The site on this anti-sigma factor antagonist from Pseudonocardiaceae poses a problem of mixed chemistry: a binder must cover nonpolar side chains on helices and loops while accommodating the polar and charged groups among them. The binder is an antibody Fv, and its structures and every change in binding are computed, not measured.

Target sequence: MADEADPEQVMDLAVRRHGAARVVEVRGEVDMLTAPALRGRLREELGGAPQLVVVDLTGVTFLGSSGLAVLVAAAQQANDLGVRFRLVCTTRAVIRPLTATGLADVLDTCTTLEQALAGGTTTTPSG

Starting design: VH: EVQLVESGAEVKKPGASVKVSCKASGYTFTEYILHWVRQAPGQRLEWMGWINPMFNVTKYSQKFQDRVTITRDTSASTAYMELSSLRSEDTAIYYCARAAGSINELIPGDGPFALAYWGQGTLVTVSS VL: QSALTQPASVSGSPGQSITISCTGTSSDIGDNDYISWFQQHPGKAPKLMLYDVSKRPSGVSSRFSGSKSGNTASLTISGLQAEDEADYYCSSIVKGLVVVFGGGTKLTVL

Numbering is sequential along each chain. Binder residues are marked HC (heavy chain) or LC (light chain), and unmarked residues belong to the target.

At the start, HC Phe55 lies against Leu68, Ala69, Val72, Thr101 and Leu103, with HC Val57 nearby on Leu103 and Val106. HC Asn52 hydrogen-bonds to the Thr101 backbone, and LC Lys95 forms a salt bridge with Asp105.

The first trial swaps HC phenylalanine 55 to valine, HC isoleucine 107 to histidine and LC leucine 97 to tryptophan, which renders the binder far less potent in the prediction. No reliable pose emerges. Valine probably cannot span the patch under HC Phe55, but the other swaps, near Arg96 and Gly102, may share the blame.

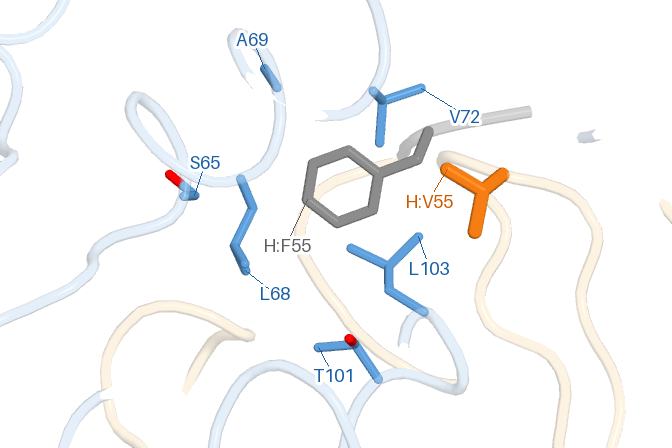
HC phenylalanine 55 to valine near Leu68, Val72 and Leu103, with the old side chain gray, the new one orange and target residues blue. Dashes in these pictures mark polar contacts in a single prediction; the text follows the consensus of the predictions, so the two can differ.

Against the working design, a variant taking HC tryptophan 50 to leucine, HC phenylalanine 55 to asparagine and LC glycine 96 to tyrosine loses heavily on predicted affinity. Its placement is uncertain. It gives up the rings resting on Gly102 and the Leu68 patch and adds bulk near Asp105, and these effects cannot be separated.

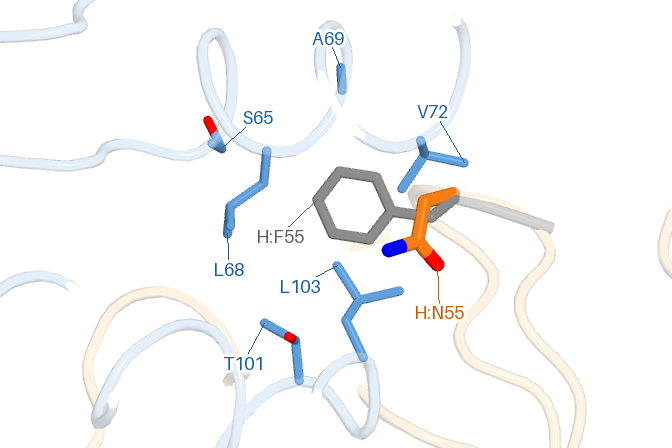
HC phenylalanine 55 to asparagine, overlaid on the earlier pose, with Leu68, Val72 and Leu103.

When HC leucine 106 to isoleucine is modeled, the complex is stabilized. The leucine has no lasting contact, whereas isoleucine settles against Ala100, although HC Ile103 leaves Thr101. Branching nearer the backbone may suit the small alanine surface. This swap enters the working design.

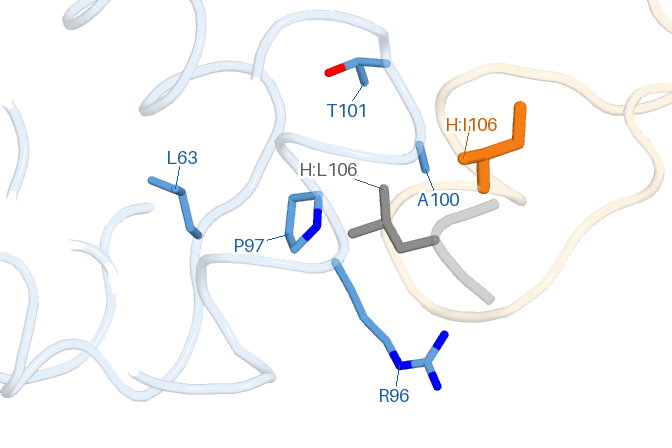
HC leucine 106 to isoleucine, with Arg96, Pro97, Ala100 and Thr101.

With HC proline 108 to leucine, predicted binding stays about where it was. Leucine reaches Phe62, which the proline does not steadily touch, but this nonpolar contact brings no evident gain, and the swap is not kept.

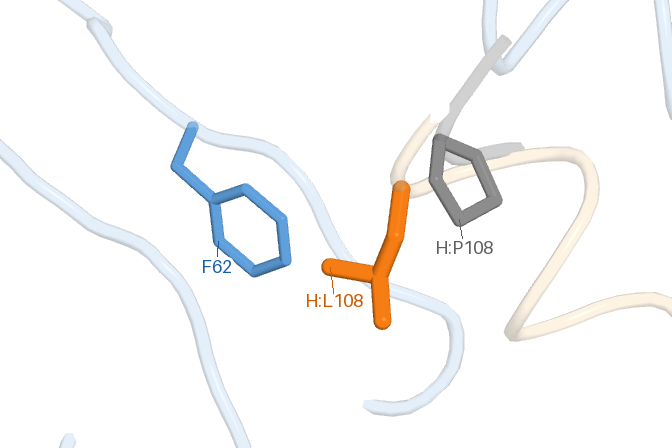
HC proline 108 to leucine beside Phe62.

Swapping HC phenylalanine 55 to valine, HC aspartate 110 to leucine and LC glycine 96 to alanine is predicted to render the binder much less potent. The model finds no dependable arrangement. Both the aromatic packing and the working design's salt bridge from HC Asp110 to Arg96 are removed, and either loss could matter.

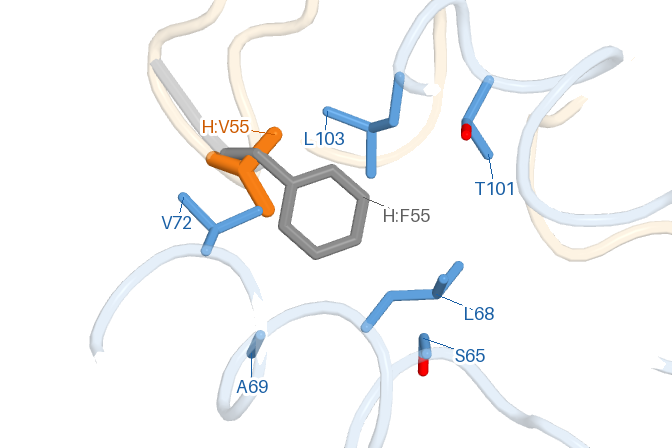
HC phenylalanine 55 to valine, overlaid on the earlier pose, with Leu68, Val72 and Leu103.

The variant combining HC proline 108 to leucine, LC valine 94 to leucine and LC glycine 96 to serine wins on predicted affinity by a wide margin. HC Leu108 again meets Phe62, and HC Val57 shifts from Leu103 to Gly102, but neither new LC residue steadily touches the target. Since the HC swap alone is neutral, the LC swaps seem to contribute, alone or in concert with it, in a way the contacts do not explain. All three are carried forward.

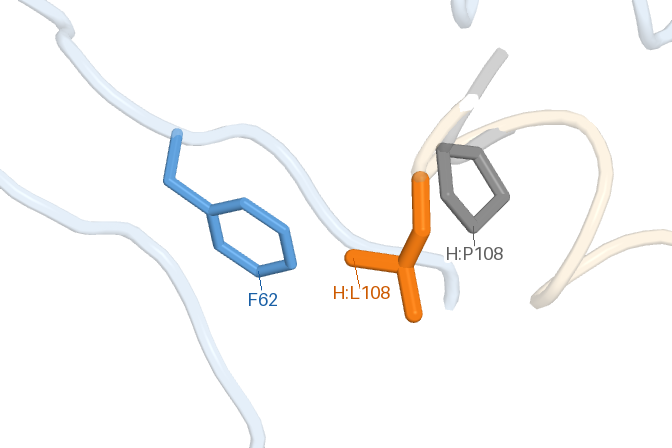
HC proline 108 to leucine, with Phe62.

Modeling HC asparagine 104 to glutamate stabilizes the complex. Asparagine only grazes Ser65, while the longer glutamate hydrogen-bonds to it. The backbones of HC Ile107 and HC Gly109 also gain hydrogen bonds to Arg96, suggesting a better seated loop. The glutamate stays.

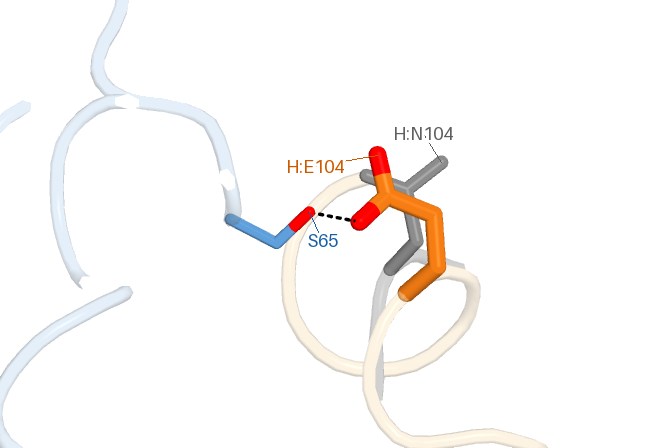
HC asparagine 104 to glutamate beside Ser65.

As for HC isoleucine 107 to threonine, HC leucine 108 to isoleucine and LC leucine 97 to methionine, predicted binding gets better. HC Thr107 keeps Leu68 and the backbone bond to Arg96, trading Ser65, Pro97 and Thr101 for Gly64. HC Ile108 stays on Phe62, and LC Met97 extends its position's reach from Ala100 to Thr99. HC Glu104 gains a bond to the Ser65 backbone, and HC Trp50 picks up Thr101 as HC Phe55 releases it. The set is adopted, though no single swap can be credited.

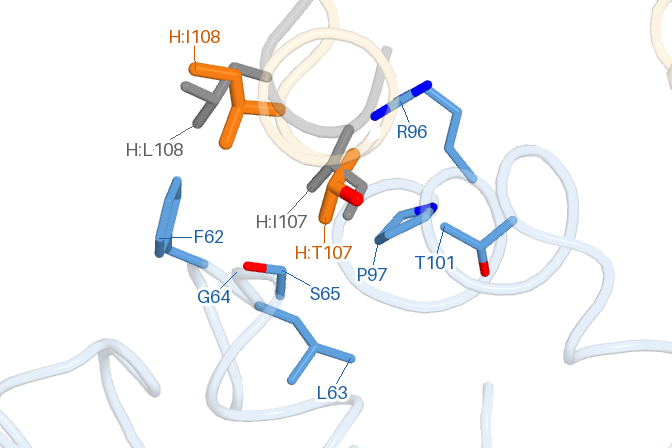
HC isoleucine 107 to threonine and HC leucine 108 to isoleucine, with Phe62, Gly64, Ser65 and Arg96.

Changing HC phenylalanine 55 to glutamine, HC isoleucine 106 to tryptophan and LC lysine 95 to arginine renders the binder far less potent in the model. No trustworthy pose results. A polar amide is a poor match for the Leu68 patch, and tryptophan may crowd Ala100, but neither is tested alone here.

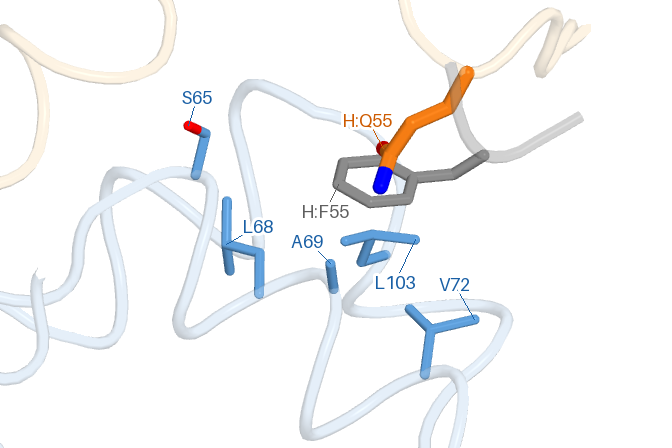
HC phenylalanine 55 to glutamine, with Leu68, Ala69, Val72 and Leu103.

Against the working design, the variant with HC valine 57 to alanine, HC isoleucine 108 to proline and HC phenylalanine 113 to tyrosine roughly ties on predicted affinity. Alanine keeps Gly102 but loses Val106, and proline still touches Phe62. The tyrosine and the LC Lys95 backbone gain hydrogen bonds to Arg96, while the backbones of HC Ile106 and HC Thr107 lose theirs. Gains and losses may cancel, and the working design is unchanged.

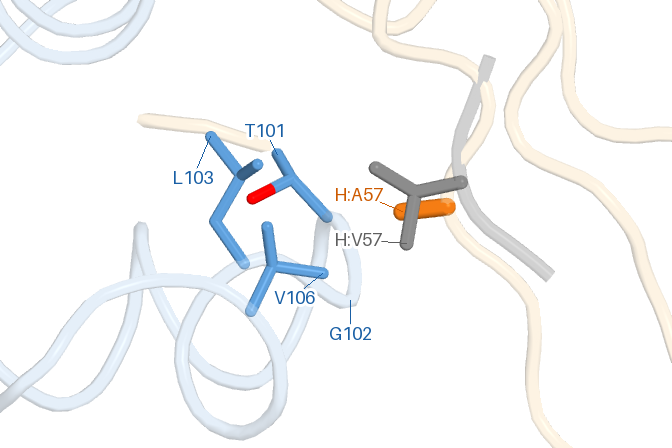
HC valine 57 to alanine, with Gly102, Leu103 and Val106.

When HC threonine 107 to aspartate is modeled, the complex is destabilized. The packing on Gly64 and Leu68 and the backbone bond to Arg96 give way to a glancing contact with Phe62, from which HC Ile108 detaches. A new bond from LC Tyr34 to Arg96 does not make up the difference. A charge probably fits poorly against this partly nonpolar surface, and threonine is retained.

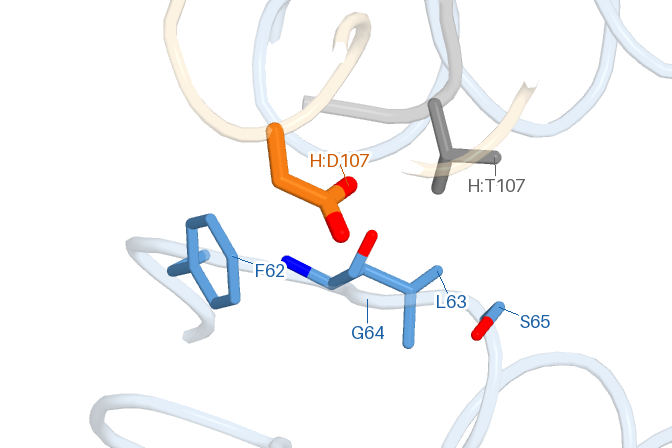
HC threonine 107 to aspartate, with the old binder overlaid on the new pose, near Phe62, Leu63, Gly64 and Ser65.

With HC methionine 54 to arginine, HC valine 57 to aspartate and LC lysine 95 to serine, predicted binding gets much worse. The binder cannot be placed with confidence. HC Met54 and LC Lys95 only brush the target, so the charge replacing HC Val57 against Gly102 and Val106 is a plausible but unproven cause.

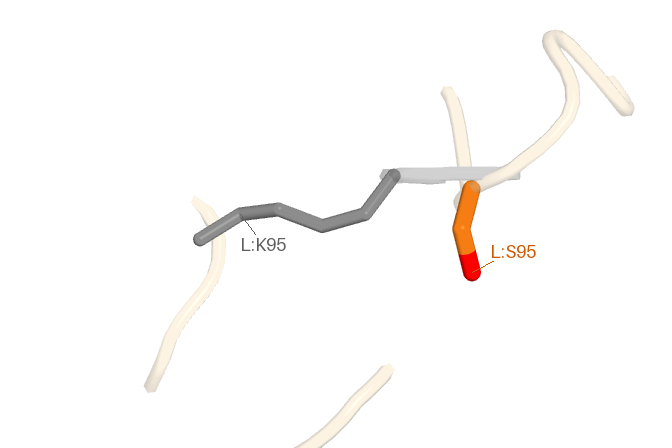
LC lysine 95 to serine, overlaid on the earlier pose, with no target residue close enough to draw.

Swapping HC phenylalanine 55 to isoleucine renders the binder far less potent by prediction. Isoleucine holds Val72 and Leu103 but loses Leu68 and Ala69. With no other swap present, this suggests that nonpolar character is not enough without the ring's breadth. The swap is dropped.

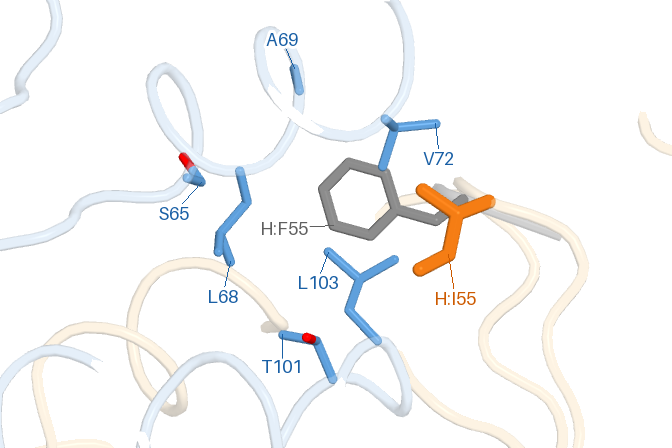
HC phenylalanine 55 to isoleucine, with Leu68, Ala69, Val72 and Leu103.

The HC phenylalanine 55 to leucine variant loses heavily to the working design on predicted affinity. Of the ring's partners only Leu103 remains, and HC Glu104 loses its bond to the Ser65 backbone. Differently branched, leucine appears no more able than isoleucine to cover the patch.

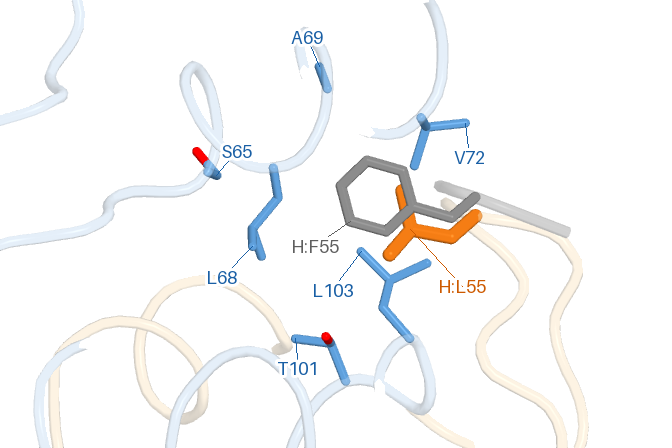
HC phenylalanine 55 to leucine, with Ser65, Leu68, Val72 and Leu103.

When HC phenylalanine 55 to tryptophan, HC valine 57 to proline and HC isoleucine 106 to asparagine are modeled together, the complex is destabilized. Tryptophan keeps the phenylalanine's partners and adds Thr101. However, proline loses Val106, asparagine loses Ala100 while keeping the backbone bond to Arg96, and HC Glu104 lets go of the Ser65 backbone. The larger ring covers the patch, but its own effect is unresolved.

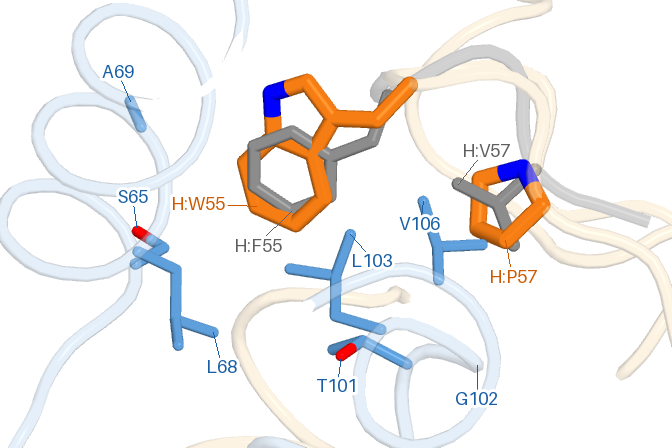
HC phenylalanine 55 to tryptophan and HC valine 57 to proline, with Leu68, Thr101, Leu103 and Val106.

The best design overall comes from the eighth trial. It carries HC Glu104, HC Ile106, HC Thr107, HC Ile108, LC Leu94, LC Ser96 and LC Met97, has a confidently modeled interface, and is predicted to bind far better than the start.

Final design: VH: EVQLVESGAEVKKPGASVKVSCKASGYTFTEYILHWVRQAPGQRLEWMGWINPMFNVTKYSQKFQDRVTITRDTSASTAYMELSSLRSEDTAIYYCARAAGSIEEITIGDGPFALAYWGQGTLVTVSS VL: QSALTQPASVSGSPGQSITISCTGTSSDIGDNDYISWFQQHPGKAPKLMLYDVSKRPSGVSSRFSGSKSGNTASLTISGLQAEDEADYYCSSILKSMVVVFGGGTKLTVL

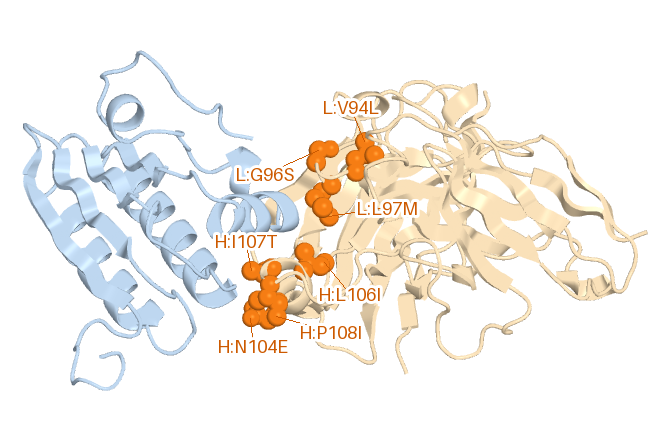
The whole final complex, with the target pale blue, the binder pale orange and side chains that differ from the start as orange spheres.

For this target, the predictions favor a broad aromatic side chain at HC 55, with phenylalanine best supported, over Leu68, Ala69, Val72 and Leu103. Around it, the favored design keeps HC Trp50 on Thr101 and Gly102, HC Asn52 bonded to the Thr101 backbone, HC Val57 on Val106 and HC Lys59 paired with Asp105. In the third HC binding loop, the predictions favor glutamate at 104 for Ser65, isoleucine at 106 for Ala100, and an uncharged residue at 107 that packs on Leu68 while the backbone bonds to Arg96. Nonpolar residues at HC 108 and LC 97 cover Phe62 and the Thr99 and Ala100 surface, though their individual value is unproven. The swaps to avoid are aliphatic residues at HC 55 and aspartate at HC 107, along with, on evidence from combined swaps only, polar residues at HC 55 and a charge at HC 57.